Designing an antibody Fv against a Neptunomonas Roadblock/LC7 domain-containing protein

Target sequence: MSKILTKLESLAGTQCSVLYSQGQSAFSTFPVEKSRYAKLAYQAFHHIFKHAHRVNTKYDEAHLQIGNERYICFQVAQECFYISLLPPKSDINKAQKVIRGAHKVLTKLHNSTAPT

Starting heavy (HC) and light (LC) chains, each numbered sequentially: VH: QVQLVQSGAEVKKPGASVKVSCKGSGYTDDILFMHWVRQAPGQRLEWIGEILPEAGSTYYNQKFKGRVTLTVDISASTAYMELSSLRSEDTAVYYCAREFLDPDVGSYVGVWGQGTLVTVSS VL: DVVMTQSPLSLPVTPGEPASISCRSSQSLVDRYGNTYLNWYLQKPGQSPQLLIYGASTRASGVPDRFSGSGSGTDFTLKISRVEAEDVGVYYCMQQLHNPYTFGQGTKVEIK

The two are predicted to dock like this:
Amino acid sequence: MSKILTKLESLAGTQCSVLYSQGQSAFSTFPVEKSRYAKLAYQAFHHIFKHAHRVNTKYDEAHLQIGNERYICFQVAQECFYISLLPPKSDINKAQKVIRGAHKVLTKLHNSTAPT
Amino acid sequence: QVQLVQSGAEVKKPGASVKVSCKGSGYTDDILFMHWVRQAPGQRLEWIGEILPEAGSTYYNQKFKGRVTLTVDISASTAYMELSSLRSEDTAVYYCAREFLDPDVGSYVGVWGQGTLVTVSS
Amino acid sequence: DVVMTQSPLSLPVTPGEPASISCRSSQSLVDRYGNTYLNWYLQKPGQSPQLLIYGASTRASGVPDRFSGSGSGTDFTLKISRVEAEDVGVYYCMQQLHNPYTFGQGTKVEIK
Repeated sequence: MSKILTKLESLAGTQCSVLYSQGQSAFSTFPVEKSRYAKLAYQAFHHIFKHAHRVNTKYDEAHLQIGNERYICFQVAQECFYISLLPPKSDINKAQKVIRGAHKVLTKLHNSTAPT
Repeated sequence: QVQLVQSGAEVKKPGASVKVSCKGSGYTDDILFMHWVRQAPGQRLEWIGEILPEAGSTYYNQKFKGRVTLTVDISASTAYMELSSLRSEDTAVYYCAREFLDPDVGSYVGVWGQGTLVTVSS
Repeated sequence: DVVMTQSPLSLPVTPGEPASISCRSSQSLVDRYGNTYLNWYLQKPGQSPQLLIYGASTRASGVPDRFSGSGSGTDFTLKISRVEAEDVGVYYCMQQLHNPYTFGQGTKVEIK
């Protein structure tokens, strides 16, 4: 299930990641003991995008630096958020480029979780 | 080097089903979906659908919805396409093809199997 | 369905001369991040399709540099700077953004 996220992490140089789809953690490589942090990050990013979209609906990327760790969130679809954890001294530009190139893959994963 | 080897040619009667296999070898971190495409004699290529092996997620061309089933046996590194209720217009060469991710560019269907001729005749 | 329209459909070429093939899509093939989902394939007689170009302009591994792709949005071009005998076959463009993914009619390139 999370093997596709592991492939993206290897290419991007990220430590772990999670895809939130329709408010749920649909795919995650976060360790169980860190799942609370993934949920908190999601809530923070969801709040940020909700208010940023009042100004400009094109905002789809946000970053949170907490201590030496960076969380990057891409809103790939209306209710689809991909959150990556970067270790210290990561190549942020590489991570951004990989995640942007994987946009369609992430959208497909989101659509696979859609209820009918 | 990623390679795809398909099962051999099949002759079927109308109303029957066919199941084509596609065995993969080789691996890279950038391998994604397995696609199925067919080409009827003298016609353009026609996309049937795709499957993500790790999740089992499938996406079908609506034209084939209800008649096609894509599956994967991960332990055998083999993808399958089953097409039911065959008609003469289903006579075609059926290809499997592997999708890759280039993170600078996006995803693309890159490596194709050799093709499997399916002939539907009475 | 996204309609892919190629021209010409038949292209006789003298060896050593350039060739150019046009592909037009009925919808944009660019996503929000600027990724373009246009691929070019060569199907040689009796063979399966072989990838030449992906992302409109990126050559696949092992493809000679006489092949180049260009274009944006809805209009795309494949160029062969000097056609060789091994380049004969049918060339297809494919869009890989909108379900169902669709192919052009094909352009048959042959040596006259």

Structures and outcomes were computed rather than measured, with each binding change reflecting how a prediction model rated that variant's interface.

Trial 1. The edit LC N99R, in CDR-L3, was predicted to destabilize the complex relative to the starting design, the first reference. LC Asn99 had made no consistent target contact, and the arginine variant could not be placed reliably, so the contacts did not explain the decline. The reference was kept.

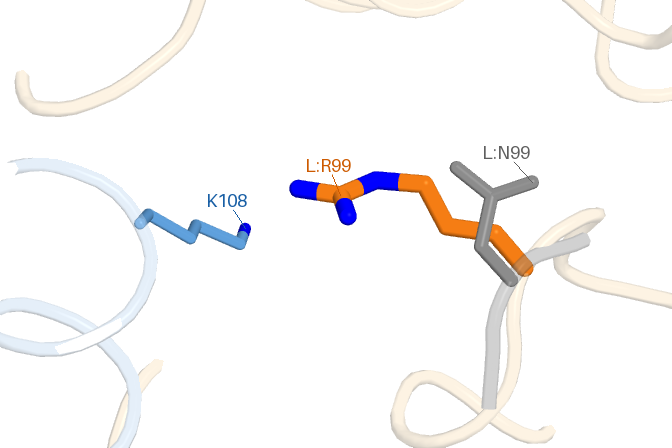
LC N99R beside target Lys108, with the old side chain in gray, the new one in orange and the target in blue. Here and below, any dashes link polar atoms that lie close in one sampled model; the text follows the consensus of the predictions, so the two can differ.

Trial 2. With HC G106T in CDR-H3 and LC Y37Q in CDR-L1, computed binding went down. HC Gly106 had grazed target Gly101, while LC Tyr37 had rested against target Lys104. The variant's binding mode was uncertain. Threonine may have crowded the target helix, or glutamine may have supported the lysine less well than a ring. Neither edit was retained.

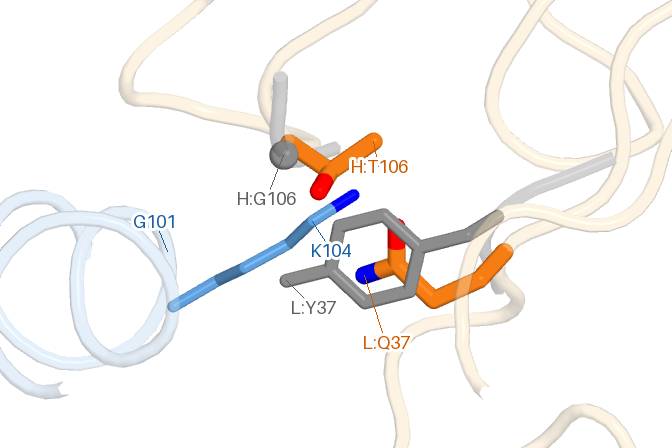
LC Y37Q and HC G106T with target Gly101 and Lys104.

Trial 3. LC L97F, in CDR-L3, greatly increased predicted affinity. Leucine had only brushed target Lys104, whereas phenylalanine lay against it and hydrogen-bonded to it through the LC backbone. The larger side chain probably seated the loop more snugly around the lysine. Elsewhere, HC Asp30 gained a salt bridge to target Lys7 as HC Ile31 lost its backbone bond there, HC Glu54 engaged target Ser2, and HC Tyr59 lost its packing with target Lys108. This variant became the reference.

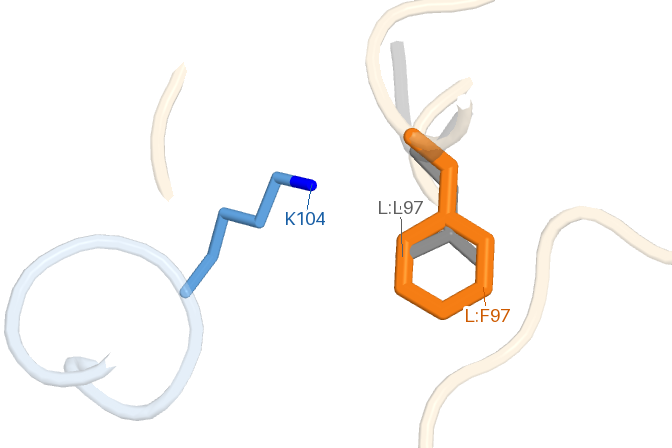
LC L97F beside target Lys104.

Trial 4. Combining HC L52F in CDR-H2 with HC L101F in CDR-H3 left computed binding essentially unchanged. HC Phe52 kept leucine's contact with target Ile4 and added Phe27 and Leu109. HC Phe101 kept target Ala102 and added Leu8, Leu11 and Gly101. These largely hydrophobic surfaces accommodated both rings, but the extra contact brought no net benefit, and the reference stood.

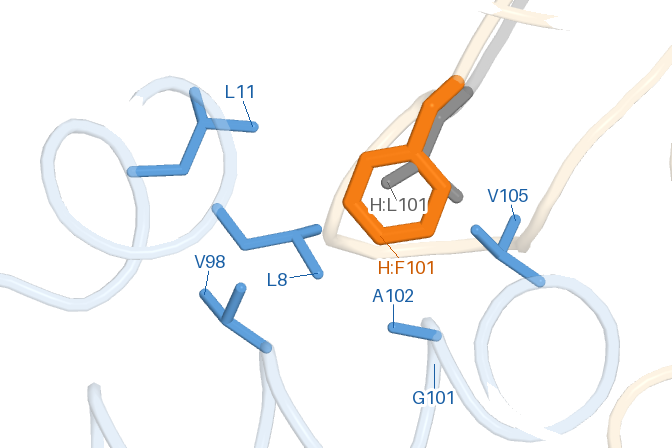
HC L101F among target Leu8, Leu11, Val98, Gly101, Ala102 and Val105.

Trial 5. The pair HC L101W and LC R32K, in CDR-H3 and CDR-L1, underperformed badly in silico. HC Leu101 had touched target Ala102, and LC Arg32 had formed a salt bridge with target Asp60. No dependable structure emerged. Tryptophan may have been too large where phenylalanine had fitted, or lysine may have lacked arginine's reach. Both edits were dropped.

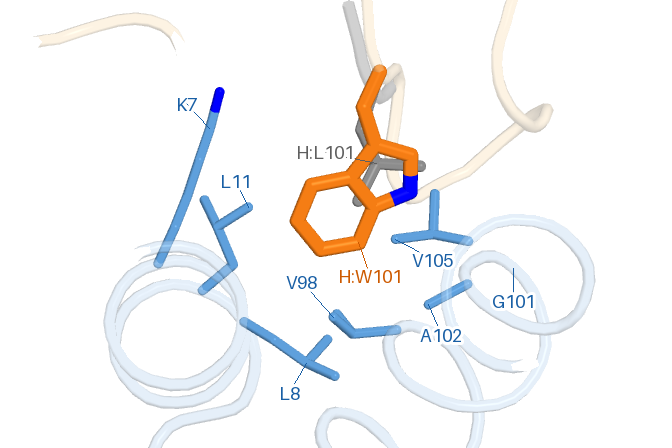
HC L101W among target Lys7, Leu8, Leu11, Val98, Gly101, Ala102 and Val105.

Trial 6. After HC S57Q in CDR-H2, the modelled interface deteriorated sharply. Serine had sat against target Ser112, near the target's C-terminus. The new contacts were uncertain, but the longer glutamine plausibly lacked room beside that helix. Serine stayed.

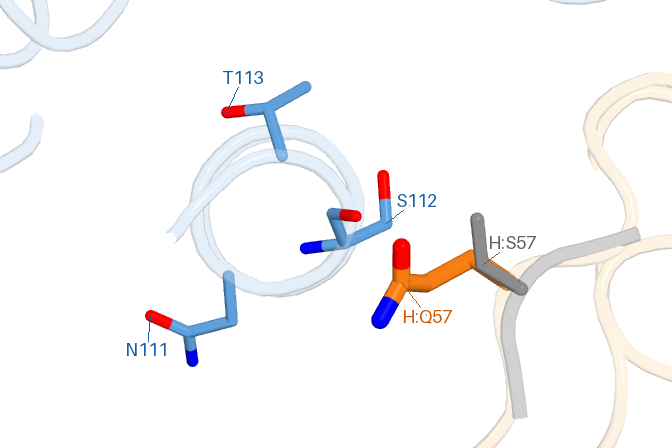
HC S57Q, overlaid on the reference pose, with target Asn111, Ser112 and Thr113.

Trial 7. HC E54N and HC Y59R, both in CDR-H2, together caused a large decrease in predicted affinity. HC Glu54 had hydrogen-bonded to target Ser2 and the backbone of Lys3 and Ile4, a natural role for a carboxylate at the start of a helix. HC Tyr59 had bonded to the backbone of target Lys108, Asn111 and Ser112. The variant had no well-defined placement, and disruption of either network could have been responsible. The reference was unchanged.

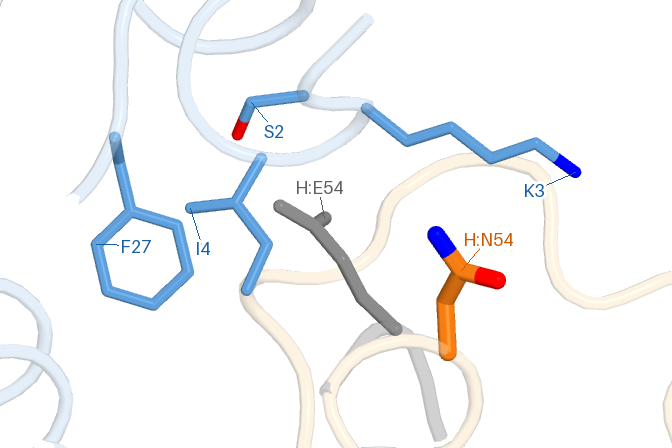
HC E54N, overlaid on the reference pose, with target Ser2, Lys3, Ile4 and Phe27.

Trial 8. With LC N35R in CDR-L1, predicted affinity decreased. Asparagine had hydrogen-bonded to the backbone of target Arg100, while the longer arginine reached the backbone of Lys97 instead, about a helical turn away. LC Arg32 gained a bond to target His103, but HC Asp30 lost its salt bridge to target Lys7 and HC Leu32 lost contact with target Ile4. This suggested an unfavorable shift across the interface, and the edit was discarded.

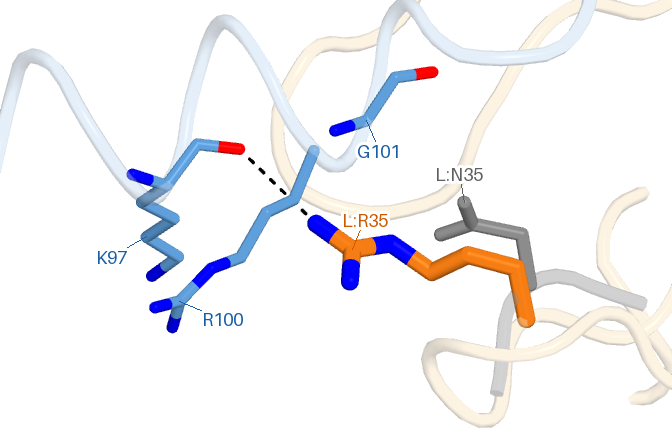
LC N35R with target Lys97, Arg100 and Gly101.

Trial 9. HC E54W in CDR-H2 and HC L101Y in CDR-H3 were jointly predicted to destabilize the complex severely. The new contacts could not be established. Tryptophan removed the carboxylate that had held target Ser2, Lys3 and Ile4, while tyrosine brought a hydroxyl toward the nonpolar surface around target Ala102. Either could have been costly, and neither was kept.

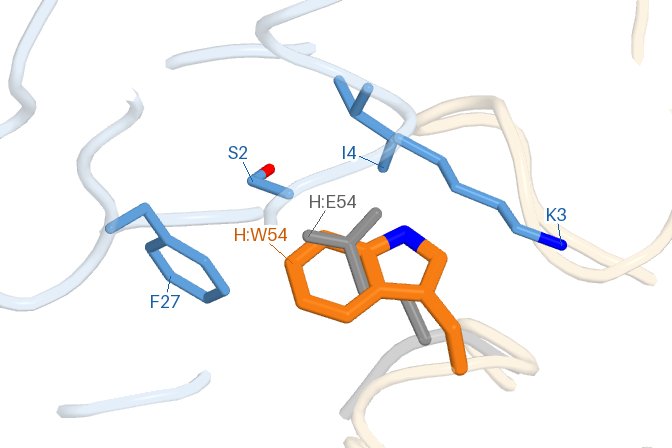
HC E54W, overlaid on the reference pose, with target Ser2, Lys3, Ile4 and Phe27.

Trial 10. When HC E50G in CDR-H2 accompanied LC R32L in CDR-L1, computed binding went down steeply. Each edit removed a charge from a salt bridge: HC Glu50 had paired with target Lys108, and LC Arg32 with target Asp60. Those losses were the likely cause, although their shares were unknown and the variant gave no trustworthy structure. The reference remained.

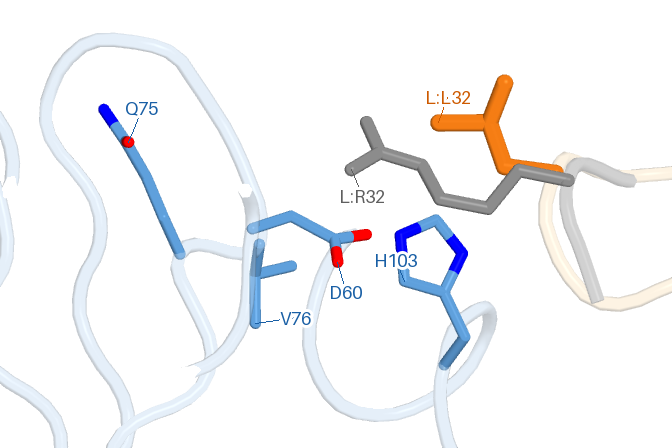
LC R32L, overlaid on the reference pose, with target Asp60, Gln75, Val76 and His103.

Trial 11. With HC T58P in CDR-H2 and LC Q96D in CDR-L3, the modelled interface improved greatly. In the reference, LC Gln96 had only skimmed target Lys104. Aspartate formed both a salt bridge and a backbone hydrogen bond with that lysine, which also gained a bond from HC Ser107. HC Leu52 and HC Glu54 reached target Phe27, while LC Phe97 lost its bond to target Lys104 and HC Tyr59 its bonds to target Lys108 and Ser112. Charge pairing offered the simplest explanation. However, although HC position 58 made no consistent target contact before or after, proline may have helped by shaping the loop. Both edits entered the new reference.

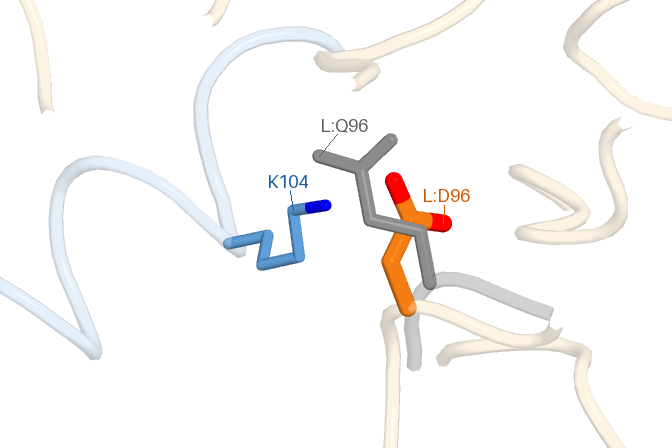
LC Q96D beside target Lys104.

Trial 12. LC N35E, in CDR-L1, underperformed the reference by a wide margin in silico. Asparagine had hydrogen-bonded to the backbone of target Arg100. The variant's geometry was unresolved, but charged glutamate cannot donate a hydrogen bond to a backbone carbonyl. Together with trial 8, this suggested a need for a short donor, and asparagine was retained.

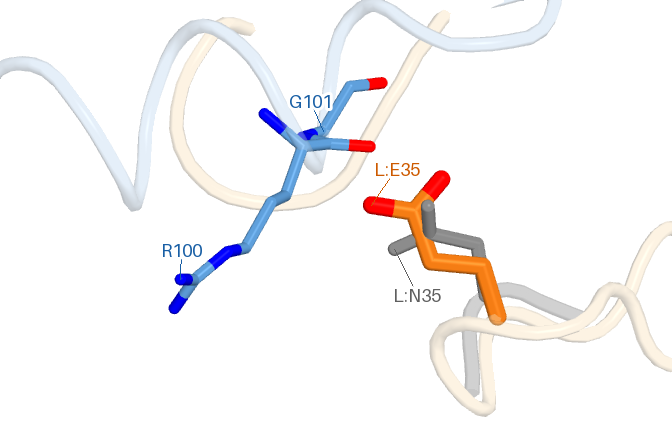
LC N35E, overlaid on the reference pose, with target Arg100 and Gly101.

Trial 13. Following LC Y33F in CDR-L1, predicted affinity decreased sharply. Phenylalanine still nestled among target Asp60, Phe74, Arg100 and His103, but lacked tyrosine's hydrogen bond to Asp60. LC Arg32 also lost its bond to the backbone of target Gln75, and HC Leu52 and HC Glu54 lost contact with target Phe27, although LC Asp31 gained a bond to target His103. The hydroxyl seemed to provide anchoring that the ring alone could not. The edit was set aside.

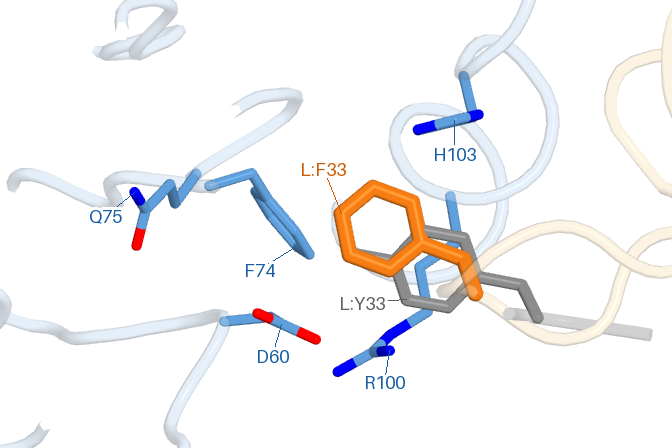
LC Y33F among target Asp60, Phe74, Gln75, Arg100 and His103.

Trial 14. HC E50S, in CDR-H2, was predicted to destabilize the complex strongly. Glutamate had lain alongside target Lys108 and formed a salt bridge with it, which short, neutral serine could not reproduce. Although the new arrangement was uncertain, this single edit supported the role for HC Glu50 suggested by trial 10. The reference stood.

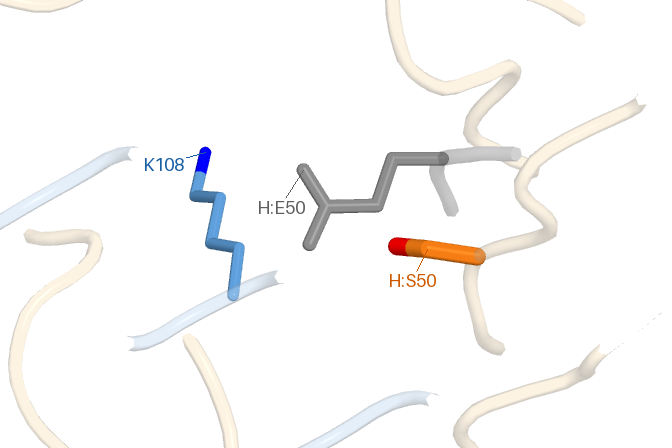
HC E50S beside target Lys108.

Trial 15. With HC E54F in CDR-H2, computed binding went far down. Glutamate had touched target Phe27 while hydrogen-bonding to Ser2 and the backbone of Lys3 and Ile4. The variant could not be positioned with confidence, but a phenyl ring cannot make those bonds. Every variant that replaced this glutamate had underperformed, consistent with a preference for a carboxylate. The edit was not carried forward.

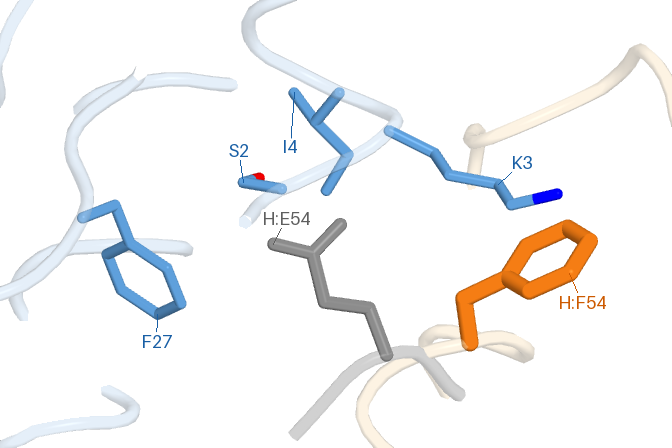
HC E54F, overlaid on the reference pose, with target Ser2, Lys3, Ile4 and Phe27.

The best design overall was the reference from trial 11, carrying LC L97F, LC Q96D and HC T58P. It far outperformed the start in silico, and its interface was predicted with confidence.

Final sequence: VH: QVQLVQSGAEVKKPGASVKVSCKGSGYTDDILFMHWVRQAPGQRLEWIGEILPEAGSPYYNQKFKGRVTLTVDISASTAYMELSSLRSEDTAVYYCAREFLDPDVGSYVGVWGQGTLVTVSS VL: DVVMTQSPLSLPVTPGEPASISCRSSQSLVDRYGNTYLNWYLQKPGQSPQLLIYGASTRASGVPDRFSGSGSGTDFTLKISRVEAEDVGVYYCMQDFHNPYTFGQGTKVEIK

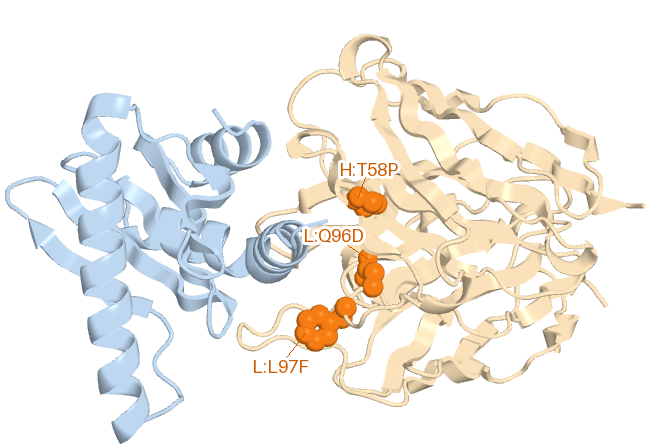
The whole final complex, with the target in pale blue, the binder in pale orange and side chains that differ from the start as orange spheres.

The predictions favored acidic side chains facing the lysines of the target's C-terminal helix: HC Glu50 and HC Glu99 at Lys108, LC Asp96 at Lys104, and HC Asp104 at Lys97. Of these, only HC Glu50 was edited alone. Around target Lys104, they also favored phenylalanine over leucine at LC position 97, with LC Tyr37 retained. Polar anchors elsewhere called for glutamate at HC position 54 for the target's N-terminus, tyrosine at LC position 33 for target Asp60 (probably aided by LC Arg32), and a short donor at LC position 35 for the backbone of target Arg100. Leucines sufficed at HC positions 52 and 101, where paired phenylalanines added no predicted benefit. The predictions argued against removing salt bridges, trading hydrogen-bonding groups for plain rings, and placing long side chains at HC position 57 or LC positions 35 and 99.